# Nanobody substitutions against a Spirochaetales acylphosphatase

Target acylphosphatase: MDEKNPLKAVHCKIFGIVQGVGFRYSAQAEARRLGLVGWVRNCSDGSVELYAEGSSAQLRQLVVWLHHGPPGAEVERVETKDAKPAGTFQRFSIT

Starting nanobody, numbered sequentially along the chain: QVQLQESGGGLVQPGGSLRLSCAASGFAFIIDVMSWVRQAPGEGREWVSYIMAGSTLAYYARSVKGRFTIARDNVKNTLYLLMDSLKSDDTAVYYCARISFSDWSFRASLHWGQGTQVTVSS

Predicted structure:
Amino acid sequence: MDEKNPLKAVHCKIFGIVQGVGFRYSAQAEARRLGLVGWVRNCSDGSVELYAEGSSAQLRQLVVWLHHGPPGAEVERVETKDAKPAGTFQRFSIT
Amino acid sequence: QVQLQESGGGLVQPGGSLRLSCAASGFAFIIDVMSWVRQAPGEGREWVSYIMAGSTLAYYARSVKGRFTIARDNVKNTLYLLMDSLKSDDTAVYYCARISFSDWSFRASLHWGQGTQVTVSS
């Protein structure tokens, strides 16, 4: 663990027109581009839930992207909570 | 008190160039993420580019990569979007957006400008 860039984690829930628009696949691609690990899934209430681990700077870039989403999405709200990193993820998966 | 004012839009022929500016005030410009977002008539908003806090590290949507350049001037608190090789499907209202994070959290606040119209037409 690099002390200049300690491992951080964030839980996000994304509301709006965010399912059926390629959100999860685009989020996976964005997370991989940023070097983040974790997961993303659709929720039964129509939202998307995401968990990511990585540097604070890269996590903030992901949160920036989540407010915009892929073309076709209409993001209304992004809820975030800081989370304690598990440190065990090897990749960013759709679940 | 956050204010973002875009300018530099206009009518241009395909293949032409424009430079958009976004004058920023009411916040610590250097520590925030700044972005350009566009909205074509009848469509949702599409992110175009963003630039990281305190750096020149920039990111681009695939549709504009290689043609557009985002830049920030931290002395003048001004964000730029240099647009080259413009195409008709670049026609949109372009918004400057500020994304700020409270202290050490990942909670983000999003602020938008008024927008500037770019029209690419022969």

All structures here are predicted, and each effect comes from comparing computed interfaces rather than from measurement.

## Candidate 1: Phe101, Ser105 and Phe106 to Tyr

With these three CDR3 tyrosines in place, the binder is predicted to underperform the template, the best design so far. In the template, Phe101 rests on target Arg60, Val63 and Val64, while Phe106 reaches a patch including target Val10 and Leu59. The variant has no reliable pose, so its contacts are unknown.

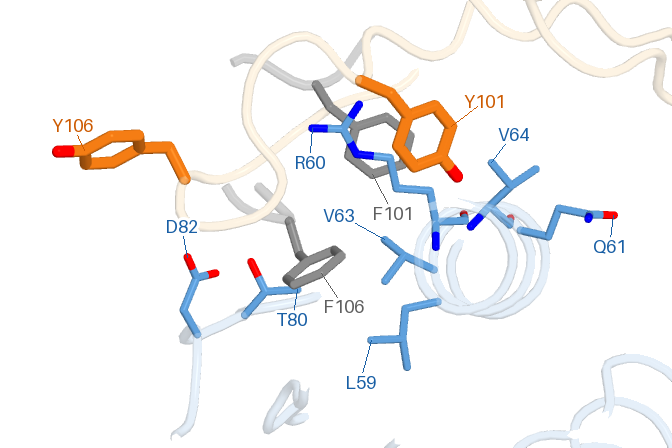
Phe101 and Phe106 to Tyr, overlaid on the template's pose, with old side chains gray, new ones orange and target residues including Leu59, Arg60 and Val64 blue. Throughout, dashed lines are the polar contacts of just the one model drawn; the text follows the consensus of the predictions, so the two can differ.

## Candidate 2: Phe101 to Ile, Arg107 to Asn

The predicted outcome for this pair is a loss of affinity. It removes the ring lying against the target helix and shortens Arg107, whose backbone hydrogen-bonds to target Thr80. The resulting complex is too uncertain to interpret.

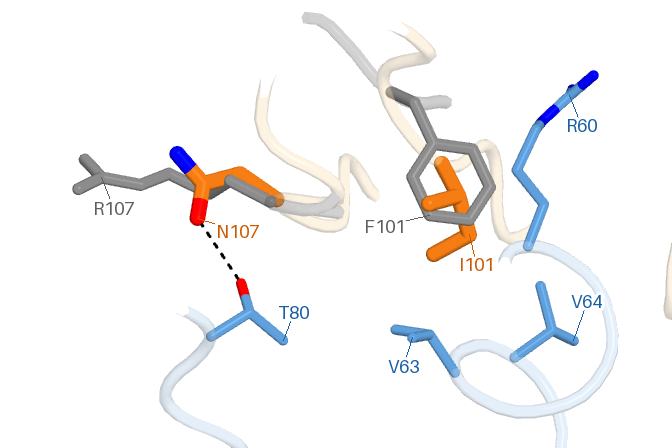
Phe101 to Ile and Arg107 to Asn, with target Arg60, Val63, Val64 and Thr80.

## Candidate 3: Val33 to Trp, Asp103 to Trp, Phe106 to Asn

This variant looks like a worse binder than the template in prediction, and its placement is unclear. A bulky ring replacing CDR1 Val33 may crowd target Val64, and polar Asn106 may poorly suit target Val10 and Leu59.

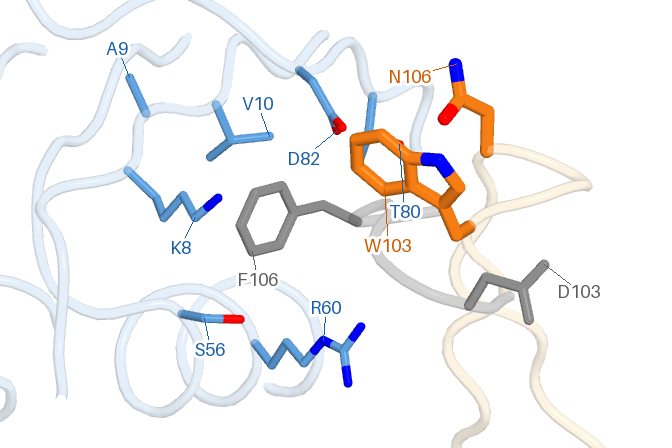
Phe106 to Asn and Asp103 to Trp on the template's pose, with target Val10, Arg60 and Asp82.

## Candidate 4: Trp104 to Asp

Trp104 to Asp in the binder is expected to raise affinity, and the variant becomes the template. Both versions of this CDR3 residue only graze target Arg60 and Asp82, so contacts do not explain the gain. A small charged group may suit the interface's edge better than a large, little-used ring.

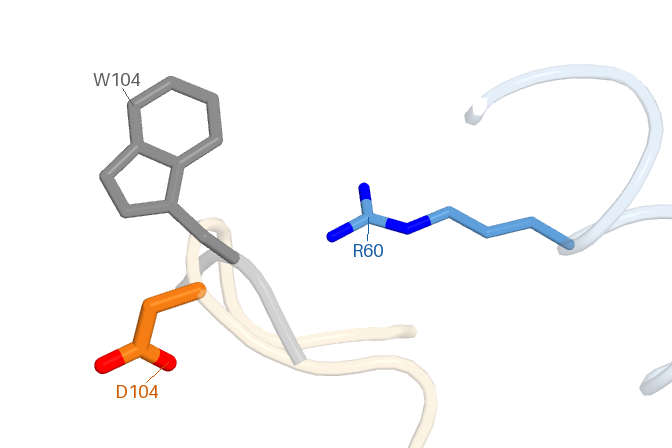
Trp104 to Asp, with target Arg60.

## Candidate 5: Phe101 to Leu, Arg107 to Tyr

As far as predicted binding goes, this pair is strongly detrimental, and no dependable pose emerges. Arg107 only brushes target Thr80 in the template, whereas Phe101 covers three helix residues. Leucine may fit that surface less well than a flat ring, though its effect is not isolated.

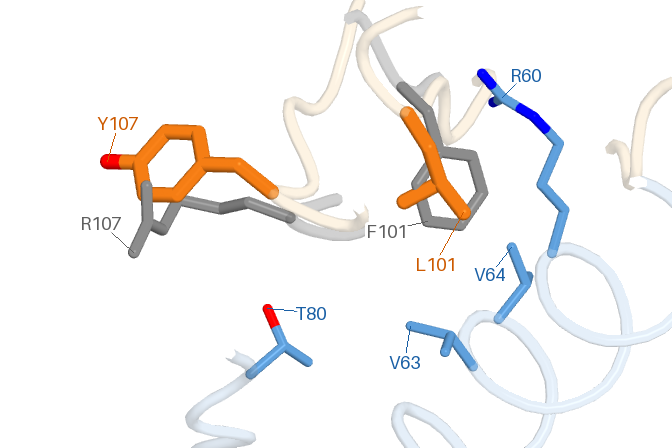
Phe101 to Leu and Arg107 to Tyr, with target Arg60, Val63, Val64 and Thr80.

## Candidate 6: Phe106 to Leu

If this substitution is made, binding is predicted to be comparable, so the template stays. Leu106 still meets target Val10, Ser56 and Leu59 but gives up packing against Lys8, Arg60 and Asp82. Binder Tyr50 and Met52 also lose contacts. New hydrogen bonds to target Asp82, from Ser105 and the Leu106 backbone, may compensate.

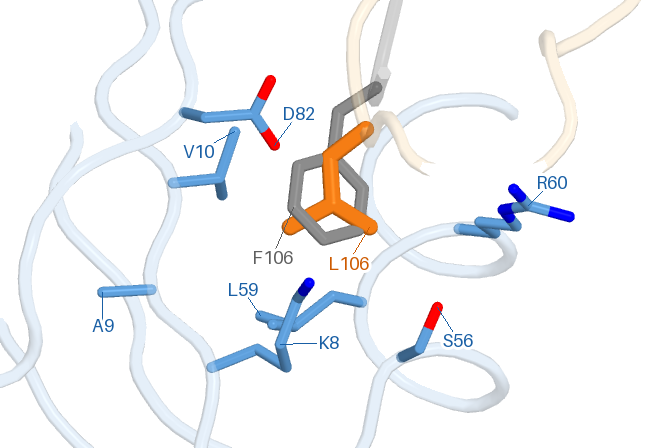
Phe106 to Leu, with target Lys8, Val10, Leu59 and Asp82.

## Candidate 7: Tyr59 to Asn, Phe101 to Glu, Ser102 to Tyr

With these substitutions in place, the binder is predicted to fall far below the template, with no clear docking position. CDR2 loses the Tyr59 ring that lies against target Arg33, and Glu101 would bring a charge beside target Val63 and Val64, probably a costly mismatch.

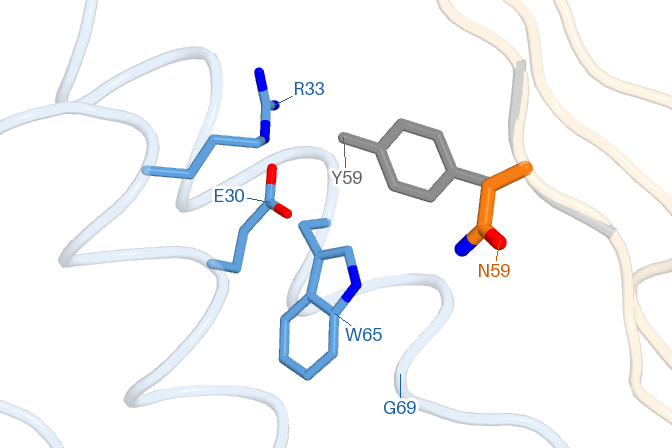
Tyr59 to Asn on the template's pose, with target Glu30, Arg33 and Trp65.

## Candidate 8: Val33 to Thr, Leu57 to Tyr, Asp104 to Leu

The predicted outcome here is essentially unchanged affinity, and the template is retained. Thr33, similar in shape to valine, preserves the contact with target Val64. Tyr57 newly reaches target Arg33 and Leu104 stays peripheral, while binder Tyr50 loses its contact with target Val64.

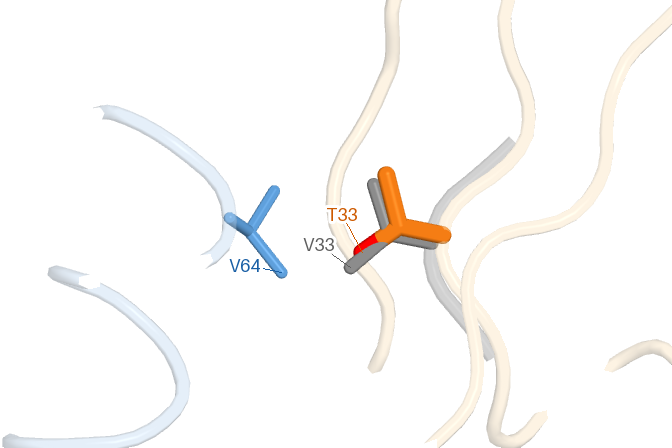
Val33 to Thr, with target Val64.

## Candidate 9: Ala108 to Lys

The modelled Lys108 variant looks like a much worse binder than the template. Ala108 in CDR3 lightly touches target Val63 and His67. With lysine the binder cannot be placed reliably, suggesting that this spot lacks room for a long, charged side chain.

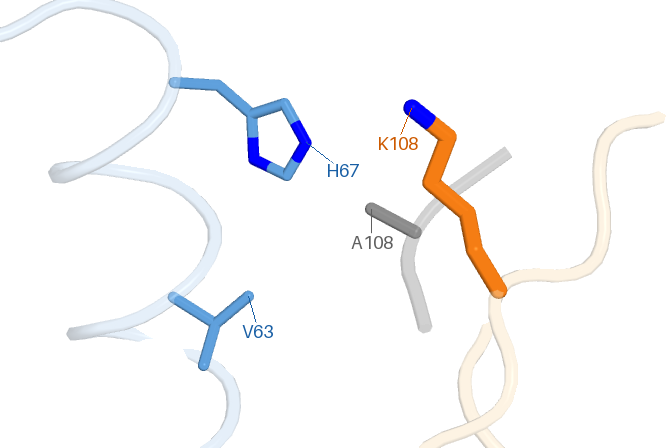
Ala108 to Lys, with target Val63 and His67.

## Candidate 10: Phe101 to Tyr, Leu110 to Asn

These substitutions in the binder are expected to lower affinity sharply. Both add polarity at packing sites: Phe101 against target Val63 and Val64, and Leu110 against target His67. Burying those polar groups could be costly, but the pose is too uncertain to tell.

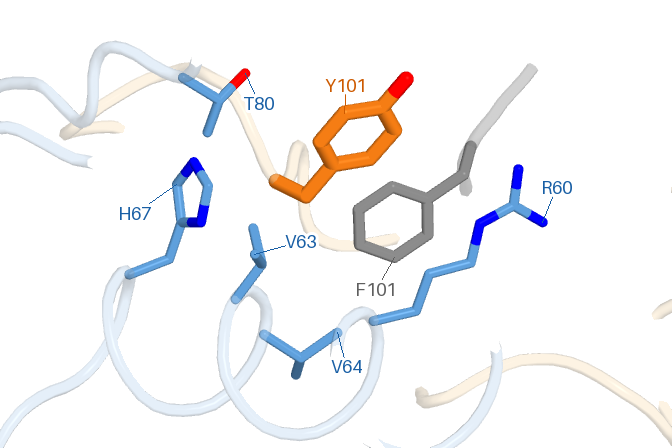
Phe101 to Tyr on the template's pose, with target Arg60, Val63, Val64 and His67.

## Candidate 11: Tyr50 to Gln, Tyr59 to Phe, Ser105 to Arg

For computed binding, this combination is detrimental. In the template, Tyr50 meets target Val64, Tyr59 meets target Arg33, and the Ser105 backbone bonds to target Arg60. Lost aromatic packing at 50 or repulsion between Arg105 and target Arg60 might contribute, although no trustworthy pose is available.

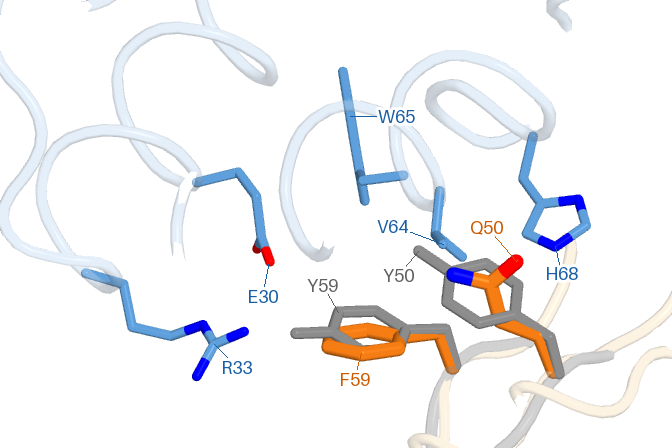
Tyr50 to Gln and Tyr59 to Phe on the template's pose, with target Arg33, Val64 and His68.

## Candidate 12: Asp103 to Pro, Phe106 to Leu

If both substitutions are made, binding is predicted to be better, and both enter the template. Position 103 loses its backbone bond to target Arg60. Leu106 sits against target Val10 and Leu59, and its backbone bonds to Thr80 and Asp82 on a target strand. Binder Ser105 and Ala108 also gain bonds to that strand. Since leucine alone is about neutral, proline seems to make the difference, perhaps by stiffening the loop.

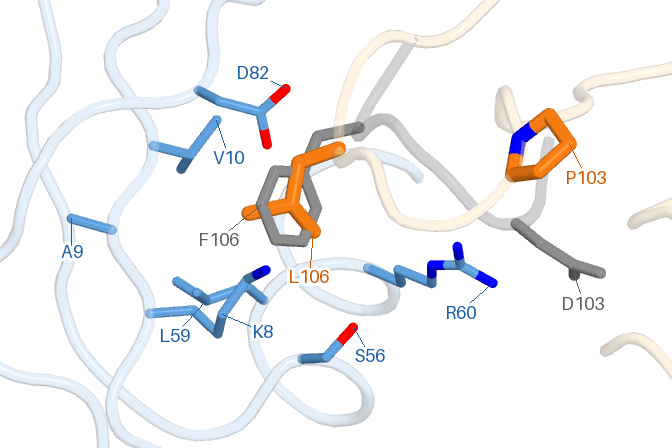
Asp103 to Pro and Phe106 to Leu, with target Val10, Leu59, Arg60 and Asp82.

## Candidate 13: Ser35 to Gly, Tyr59 to Asp

With this pair in place, the binder is predicted to match the template, which is kept. Ser35 skims target His68, and Tyr59 skims target Arg33 and Gln61. Neither replacement holds a contact, so these light touches appear dispensable.

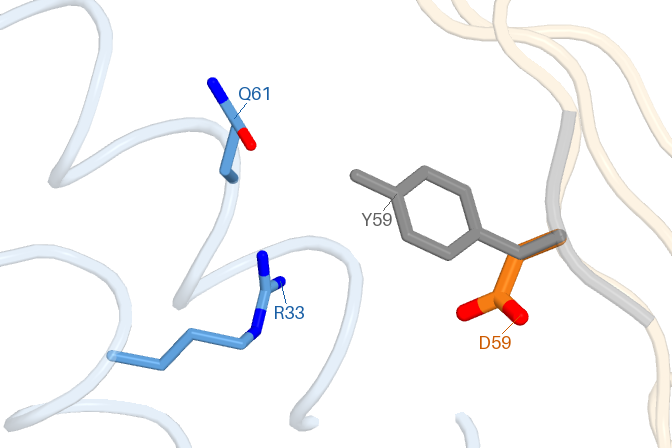
Tyr59 to Asp, with target Arg33 and Gln61.

## Candidate 14: Phe29 to Val, Ser102 to Glu, Arg107 to Ile

The predicted outcome is a gain of affinity, and all three carry forward. Contacts offer little explanation: position 29 stays off the target, 102 and 107 remain marginal, and Leu110 loses its packing against target His67. Charge may matter, since Glu102 lies near target Arg60 and Ile107 removes a positive charge near target Lys81.

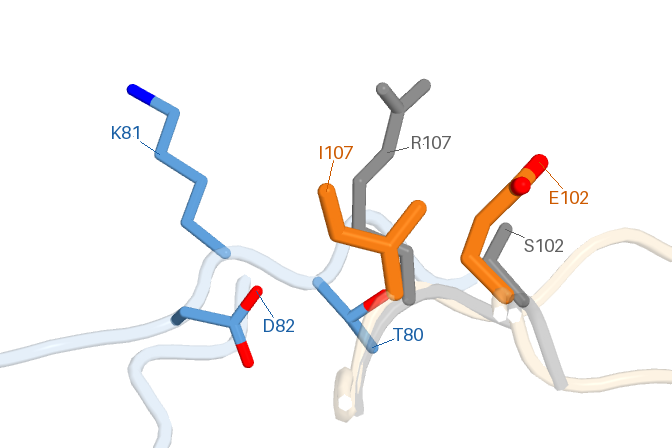
Arg107 to Ile and Ser102 to Glu, with target Thr80, Lys81 and Asp82.

## Candidate 15: Pro103 to Glu, Ile107 to Asn, Ser109 to Glu

In prediction, this variant looks like a far poorer binder than the template. Positions 103 and 109 hold no lasting contact before or after, and 107 still only grazes target Thr80, Lys81 and Asp82. The cause may instead lie in loop shape or added negative charge.

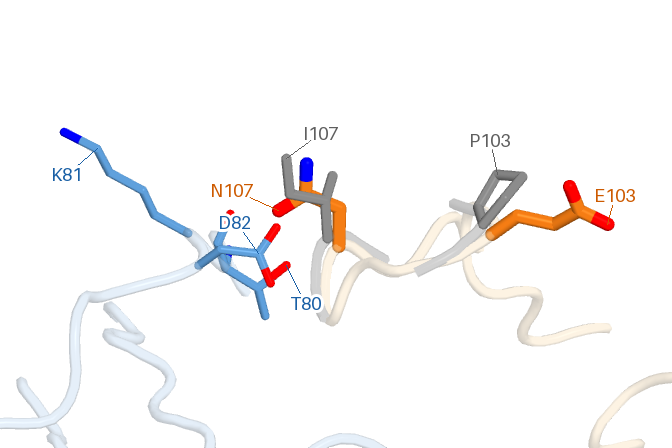
Ile107 to Asn and Pro103 to Glu, with target Thr80, Lys81 and Asp82.

## Candidate 16: Ala58 to Thr

Ala58 to Thr in the binder is expected to raise affinity and is kept. Neither residue steadily touches the target, but CDR2 neighbours gain packing: Met52 against target Val64, Leu57 against target Gln61, and Tyr59 against target His68. The branched threonine may help position this segment.

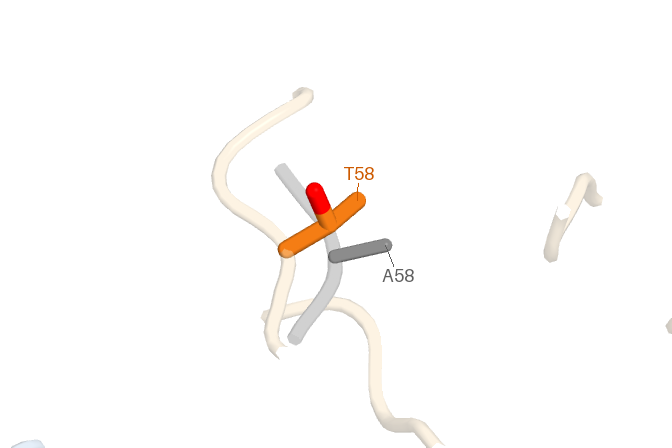
Ala58 to Thr, with no target residue close enough to draw.

## The best design and what the target favors

Candidate 16 is the best overall, with predicted binding far better than the start. It carries Val29, Thr58, Glu102, Pro103, Asp104, Leu106 and Ile107.

Final sequence: QVQLQESGGGLVQPGGSLRLSCAASGFAVIIDVMSWVRQAPGEGREWVSYIMAGSTLTYYARSVKGRFTIARDNVKNTLYLLMDSLKSDDTAVYYCARISFEPDSLIASLHWGQGTQVTVSS

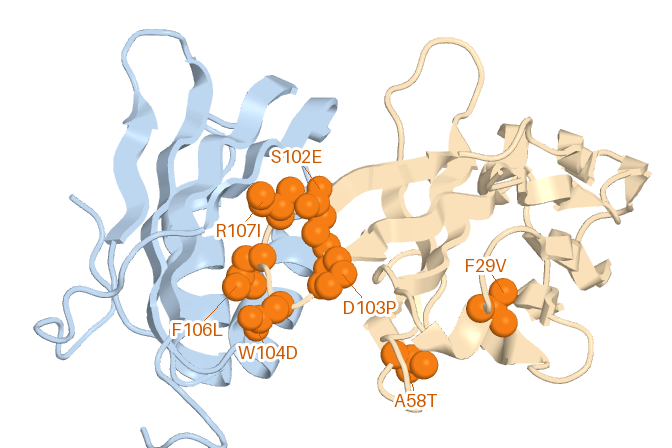
The final complex, with target pale blue, binder pale orange and side chains that differ from the start as orange spheres.

The predictions favor a hydrophobic cover over the target helix from Arg60 to His68. Binder Val33, Tyr50, Met52, Ile99 and Phe101 converge on target Val64, while framework Trp47 lies against target His67 and His68. Phenylalanine is the safest choice at 101: every candidate replacing it fares worse, though each also carries other substitutions.

Against target Val10 and Leu59, the models favor a hydrophobic residue at binder 106, either leucine or phenylalanine. They also favor a CDR3 that lets Ser105 and the backbones of 106 and 108 hydrogen-bond to the target strand at Thr80 and Asp82. Residues with little direct contact matter too, with Thr58 and Asp104 favored individually, and Pro103 alongside Leu106.

The clearest thing to avoid, by these predictions, is lysine in place of the binder's small Ala108. Combined substitutions also argue, less directly, against bulk at 33, polar side chains at 101, 106 and 110, and arginine at 105.